# Side-chain replacements in a minibinder for excisionase

Our target was excisionase from Gammaproteobacteria.

Target sequence: MNQSELDLNQWVTIQELAKRYRQFSLSQLKHLIWKRREHHGLARCYRIIGKKGYINLNLFTMWMNGELPEQNGATDK

Starting binder: MKSLEDYKQMTVAVANEMGTPKAAEMAADVRKTKSFEELIDALQVIIQYIYDMPELKEHLKKFDAIYEEMIAQQ

This is the structural model for those sequences.
């Protein structure tokens, strides 16, 4: 288990992500997350808790860099 | 151009076609939404529930089409 998955400070809404990182538009993030299962590893970066969705900052950064195990044909961990 | 309420009614109609107690629960949540943002969040919950259920593939397509139309209007 990645330590970032255990850190509540890493889990933010996509609205907050777009606010903090102005290179991402909210509409781009919404669409990317809607399609997350088409991108190996991306679904791991996103969780629905209650009725709200959250993205993990560190896991998302790793995904963008191609660094998640799922992106290299690794195990389903 | 469709309103928020139009998209909510479209979403509820597709959920009702599924015909299960869980679908009725999700339809109730859709009816409670007050913004396009909240409606998209409710749709994410629905998709998460049905994404890998082959018997609901047609419903998945309908929910996806609703989402795609909504974002094209933003």
């Amino acid at each position: 288990m990645n330590q970032s998955e255990l850190d509540l400070n890493q889990w933010v809404t996509i609205q907050e992500l777009a606010k903090r990182y102005r290179q991402f538009s909210l509409s781009q993030l919404k669409h990317l997350i809607w399609k997350r299962r088409e991108h190996h590893g991306l679904a791991r970066c996103y969780r629905i808790i209650g009725k709200k969705g959250y993205i993990n900052l560190n896991l998302f950064t790793m995904w963008m860099n191609g660094e998640l195990p799922e992106q290299n044909g690794a195990t389903d961990k | 151009m469709k309103s928020l309420e139009d998209y909510k009614q479209m979403t509820v109609a597709v959920a009702n076609e599924m015909g299960t107690p869980k679908a009725a629960e999700m339809a109730a949540d859709v009816r409670k939404t007050k913004s396009f943002e909240e409606l998209i969040d409710a749709l994410q919950v629905i998709i998460q529930y049905i994404y890998d259920m082959p018997e609901l593939k047609e419903h998945l397509k309908k929910f996806d089409a609703i989402y795609e139309e909504m974002i094209a209007q933003q």

All the structures and outcomes here were predicted by computation, and none was tested in the laboratory.

## 1. Val45→Gly

Of the starting design and the Val45→Gly variant, the better predicted binder was the starting design, which remained the current lead. Val45, on the binder's third helix, had rested against target Lys51. With glycine, no reliable complex emerged, perhaps because glycine both removed that packing and loosened the helix.

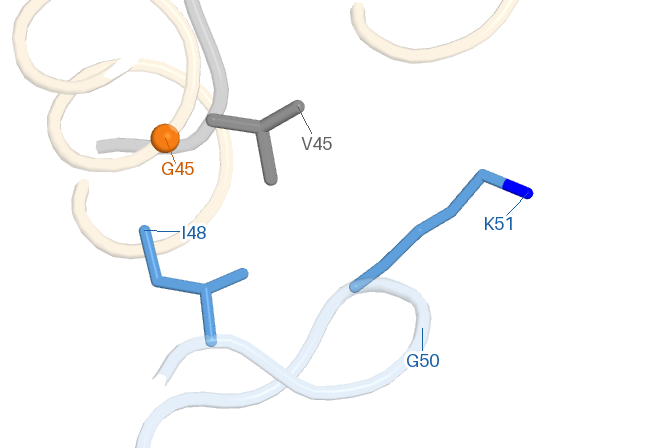
Val45→Gly overlaid on the earlier pose, with the old side chain gray, the new residue orange, and target Ile48, Gly50 and Lys51 blue. Here and below, any dashes link polar atoms that lie close in one sampled model; the description keeps to bonds found in a majority of the models.

## 2. Asp41→Trp

The predicted effect of Asp41→Trp on binding was detrimental. Asp41, a turn earlier on the same helix, had formed a salt bridge with target Lys52. Tryptophan traded that charge for bulk, and the variant could not be placed with confidence.

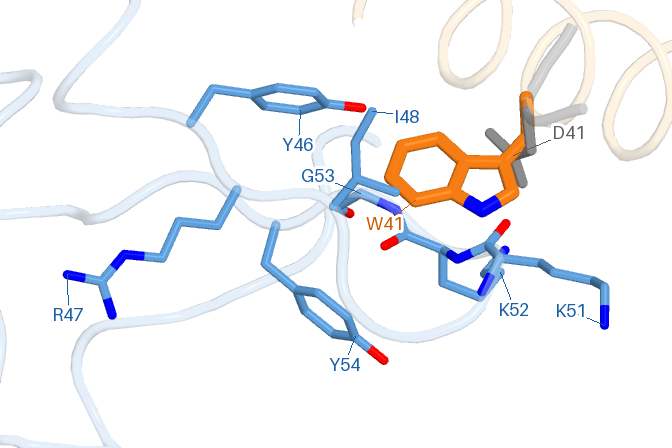
Asp41→Trp overlaid on the earlier pose, near target Tyr46, Lys51 and Lys52.

## 3. Tyr67→Glu

Against this target, Tyr67→Glu was computed to be strongly unfavorable. From the binder's fourth helix, Tyr67 had lain against target Trp34 and hydrogen-bonded to the backbone of Lys30 and His31. Glutamate left the binding arrangement uncertain, and a charged group was probably a poor partner for the tryptophan ring.

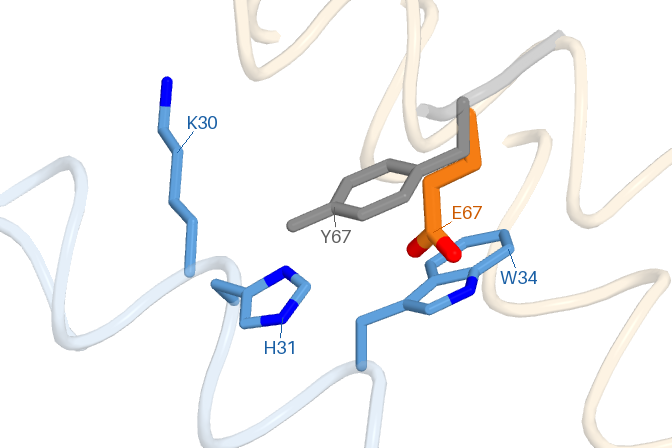
Tyr67→Glu overlaid on the earlier pose, beside target Lys30, His31 and Trp34.

## 4. Val12→Ile

With Val12→Ile in place, the binder roughly matched the current lead in predicted binding. Neither side chain, on the first helix, made lasting contact with the target. Elsewhere, binder Tyr67 gained packing and a hydrogen bond with target His31 but lost its bond to the Lys30 backbone. Valine stayed.

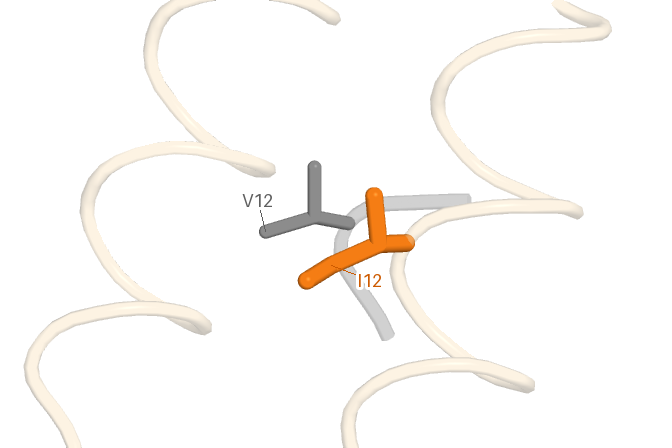
Val12→Ile, with no target residue near enough to show.

## 5. Tyr67→Ile

Tyr67→Ile seemed to hurt predicted binding badly. Where tyrosine had met target Lys30, His31 and Trp34, isoleucine gave no dependable complex. Being hydrophobic was apparently not enough, since a short, branched side chain offers neither the reach nor the flat face of a ring.

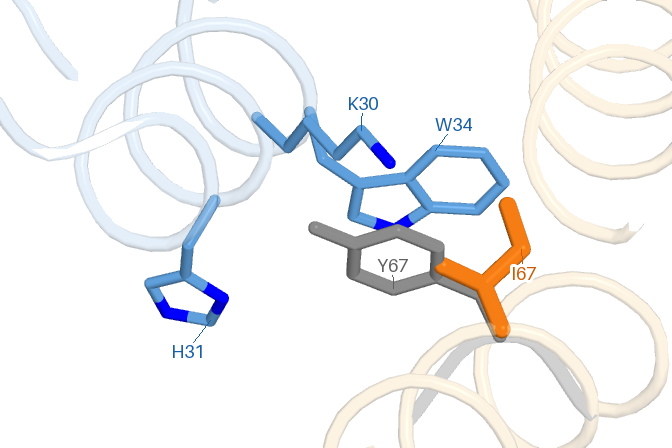
Tyr67→Ile overlaid on the earlier pose, beside target Lys30, His31 and Trp34.

## 6. Gln44→His

The computed verdict on Gln44→His was strongly detrimental. Gln44, on the third helix, had leaned on target Trp34 while hydrogen-bonding to Arg36. The variant had no convincing placement, possibly because a rigid histidine ring could not do both jobs.

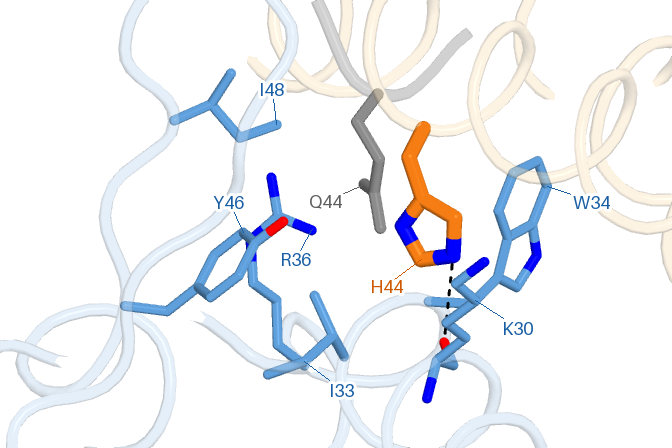
Gln44→His among target Trp34, Arg36 and Tyr46.

## 7. Gln48→Asn

Between the current lead and the Gln48→Asn variant, the lead was by far the better predicted binder. Gln48, also on the third helix, had hydrogen-bonded to target Arg36 and Arg37 and touched target Ile48. Asparagine kept the amide but was a carbon shorter, and the complex became uncertain, suggesting that reach mattered.

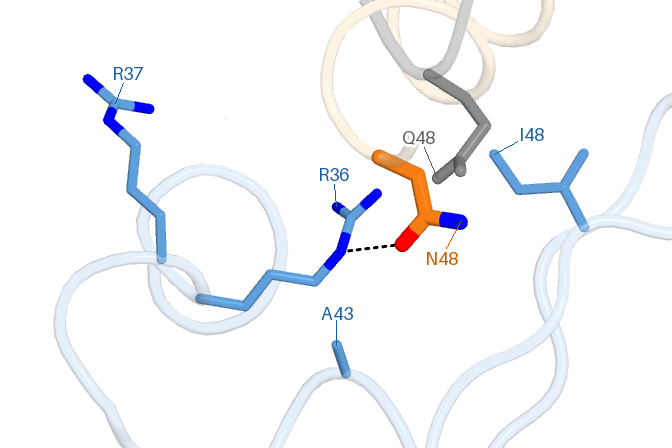
Gln48→Asn near target Arg36, Arg37 and Ile48.

## 8. Tyr67→Phe

The effect of Tyr67→Phe on modelled binding was strongly favorable. Removing the hydroxyl gave up the hydrogen bonds to the target backbone, but the ring now sat against His31 as well as Trp34, and binder Glu68 gained a hydrogen bond to target His31. A plain ring may simply have fitted better. This variant became the current lead.

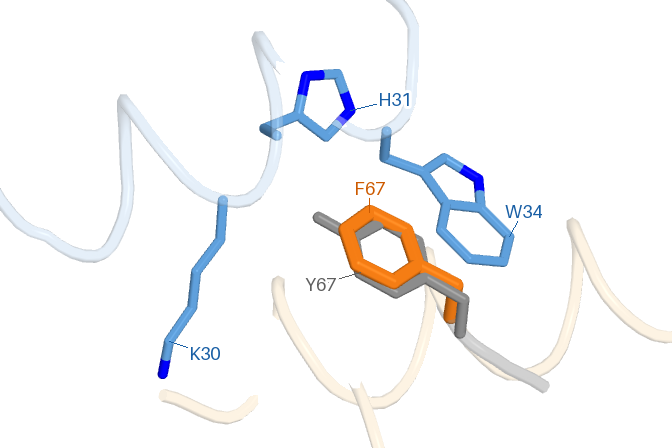
Tyr67→Phe beside target Lys30, His31 and Trp34.

## 9. Glu37→Asp

For predicted binding to the target, Glu37→Asp was favorable. In the current lead, Glu37 on the third helix formed a salt bridge with target Lys30. Aspartate kept it and added a hydrogen bond to target Gln15, perhaps because the shorter chain positioned the charge better. The replacement was carried forward alongside Phe67.

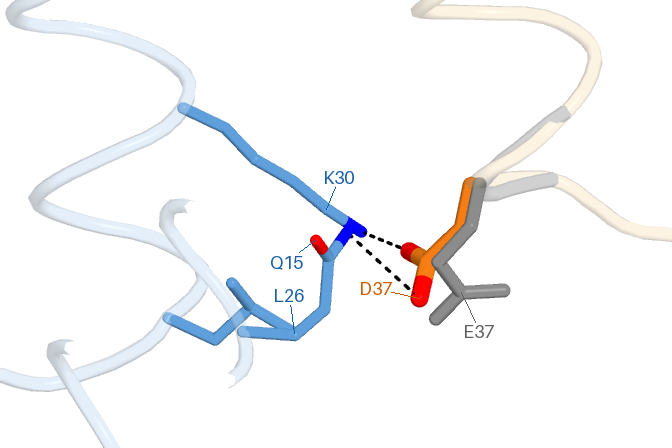
Glu37→Asp near target Gln15, Leu26 and Lys30.

## 10. Gln44→Trp

With Gln44→Trp in place, the binder was predicted to fall far short of the current lead. Glutamine's contacts with target Trp34 and Arg36 gave way to an unreliable complex. As with histidine, a ring seemed a poor substitute for a slender, flexible amide.

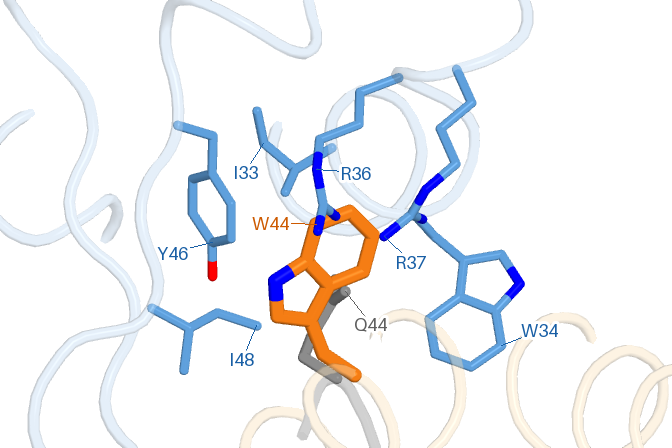
Gln44→Trp overlaid on the earlier pose, among target Trp34, Arg36 and Tyr46.

## 11. Phe67→Arg

Phe67→Arg appeared to damage modelled binding severely. Phenylalanine had nestled against target His31 and Trp34, whereas arginine found no lasting partner and the binder sat differently on the target. A flexible positive side chain probably suited this aromatic patch, flanked by lysines, poorly.

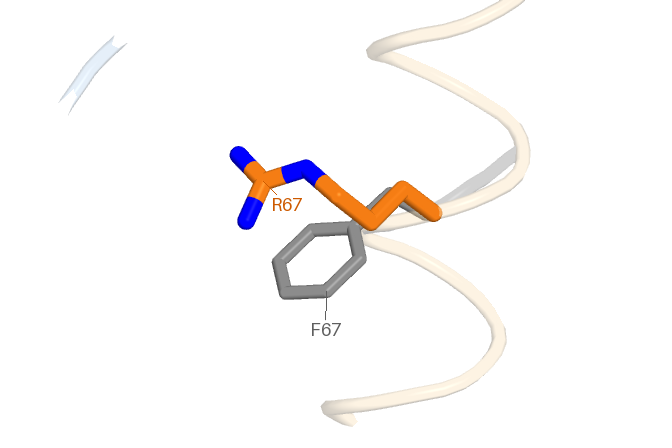
Phe67→Arg with the earlier binder overlaid on the new pose, and no target residue near enough to show.

## 12. Phe67→Leu

For Phe67→Leu, the predicted verdict was a large loss. Leucine still touched target Trp34 but no longer His31. Binder Leu43, Gln44 and Ile47 lost their packing with Trp34, while Asp64, Glu68 and Ile71 gained it. The phenyl ring may therefore have helped seat that tryptophan against the third helix.

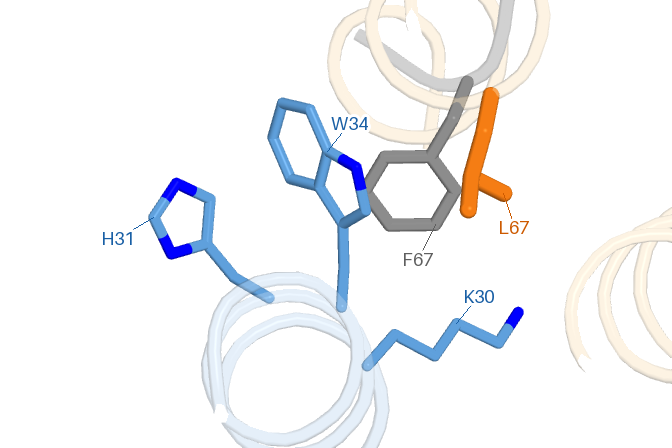
Phe67→Leu beside target Lys30, His31 and Trp34.

## 13. Asp41→Gly

Of the current lead and the Asp41→Gly variant, the lead was expected to bind far better. In this lead, Asp41 only grazed target Tyr46, Lys51, Lys52 and Gly53, and glycine made no persistent contact. Those contacts hardly explained so large a loss, though glycine may have destabilized the helix.

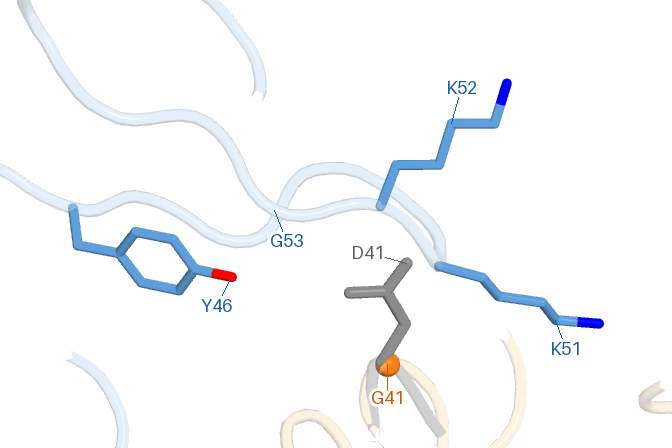
Asp41→Gly near target Tyr46, Lys51, Lys52 and Gly53.

## 14. Asp64→Tyr

The computed effect of Asp64→Tyr on binding was severely detrimental. Asp64, on the fourth helix, had hydrogen-bonded to target Trp34 and paired with the charge of Lys35. Bulky, neutral tyrosine presumably could not reproduce that arrangement, and no trustworthy placement emerged.

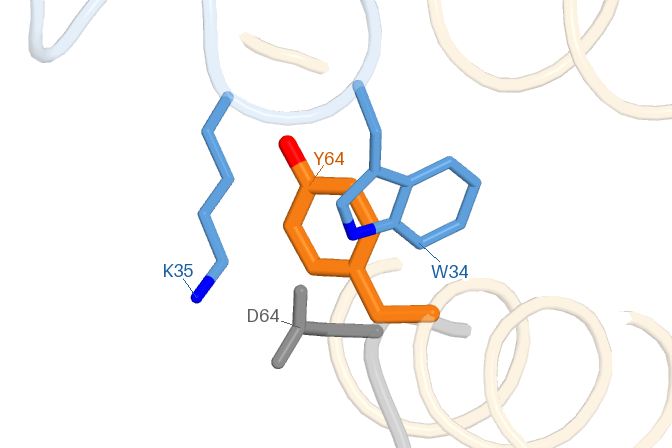
Asp64→Tyr beside target Trp34 and Lys35.

## 15. Tyr51→Glu

Against the target, Tyr51→Glu was predicted to be highly unfavorable. Tyr51, on the third helix, had lain against target Arg37, and glutamate kept that contact and even added a salt bridge. However, binder Asp37 lost its hydrogen bond to target Gln15, and binder Ile71 and Gln74 lost contacts with target Lys30. The new charge pair apparently could not make up for the ring and these distant losses.

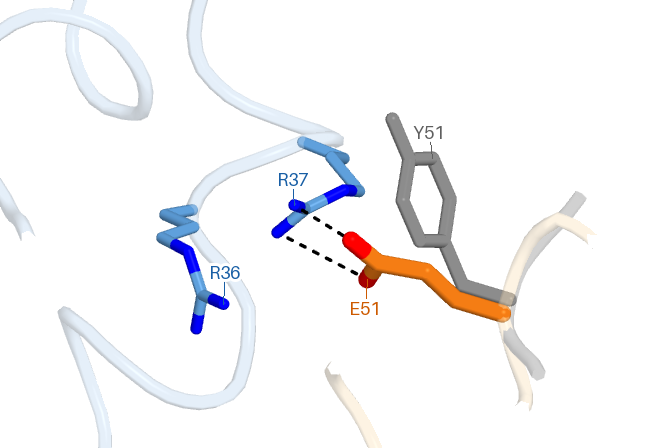
Tyr51→Glu beside target Arg36 and Arg37.

## 16. Phe67→His

Carrying Phe67→His, the binder greatly underperformed the current lead in the predictions. Like leucine, histidine retained contact with target Trp34 and lost His31. A smaller, more polar ring seemed unable to span both.

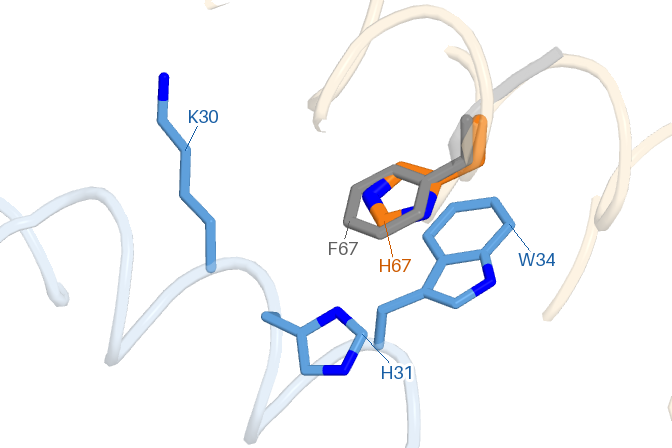
Phe67→His beside target Lys30, His31 and Trp34.

## 17. Ile40→Tyr

Ile40→Tyr seemed to help predicted binding. Ile40, on the third helix, had touched target Lys30. Tyrosine kept that contact, reached target Ile14 and hydrogen-bonded to the Lys30 backbone. Binder Asp41 and Gln44 gained packing with target Lys52 and Tyr46, respectively, although Asp37 lost its bond to target Gln15. The longer, polar-tipped side chain probably filled available space, and this variant became the current lead.

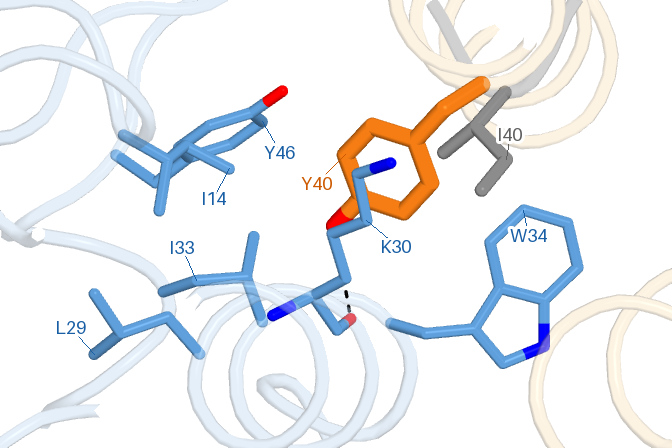
Ile40→Tyr among target Ile14, Lys30, Ile33 and Tyr46.

## 18. Ile47→Val

The computed verdict on Ile47→Val was that it made little difference. Both side chains met target Trp34 from the third helix, so isoleucine's extra carbon appeared dispensable. The current lead kept Ile47.

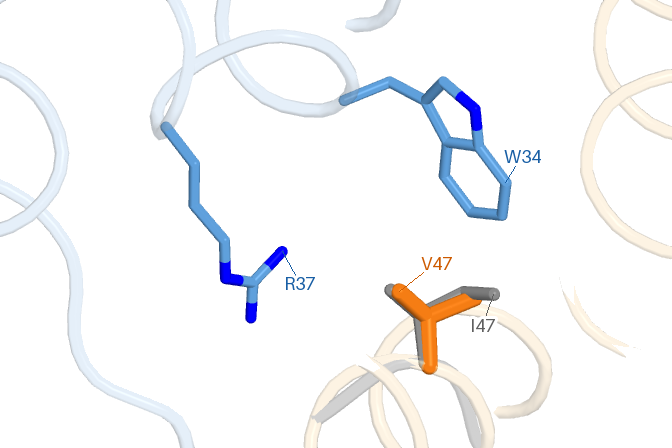
Ile47→Val beside target Trp34 and Arg37.

## What the predictions favored

The best design overall combined Tyr67→Phe, Glu37→Asp and Ile40→Tyr. Its interface was modelled with confidence, and it was predicted to bind far better than the starting design.

Final binder: MKSLEDYKQMTVAVANEMGTPKAAEMAADVRKTKSFDELYDALQVIIQYIYDMPELKEHLKKFDAIFEEMIAQQ

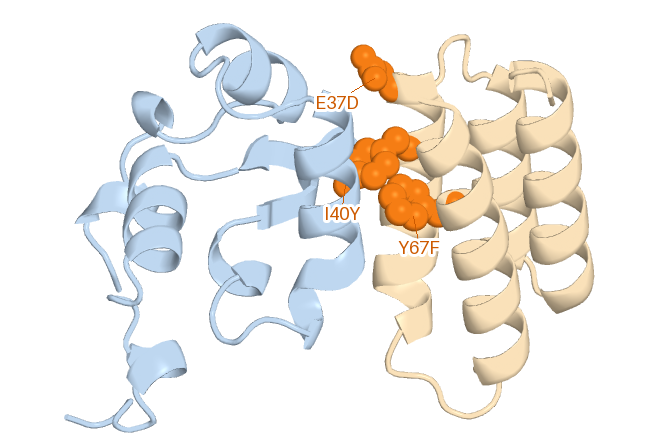
The final complex, with the target pale blue, the binder pale orange, and the replaced side chains Asp37, Tyr40 and Phe67 as orange spheres.

So what did this target want? The predictions favored a binder whose third and fourth helices gathered around target Trp34. Phenylalanine was the best residue tried at binder position 67, spanning that tryptophan and His31. Binder Leu43 and Ile47 added hydrophobic packing, with valine tolerated at 47. Tyrosines were favored at 40, against target Ile14 and Lys30, and at 51, against target Arg37. Glutamines at 44 and 48 supplied hydrogen bonds to the target's arginines, and Val45 leaned on target Lys51.

Around this center, acidic side chains met the target's lysines: binder Asp29, Asp37 and Asp41 paired with Lys51, Lys30 and Lys52, respectively, and Asp64 and Glu68 with Lys35. Positions 29, 43 and 68 were never varied, so their roles rested on modelled contacts alone.

The predictions disfavored glycine at 41 or 45, the rings tried at 41, 44 and 64, a shorter amide at 48, and charged, aliphatic or smaller polar side chains at 67. Even on so positively charged a surface, they favored keeping the aromatic rings at 51 and 67 over adding another acid.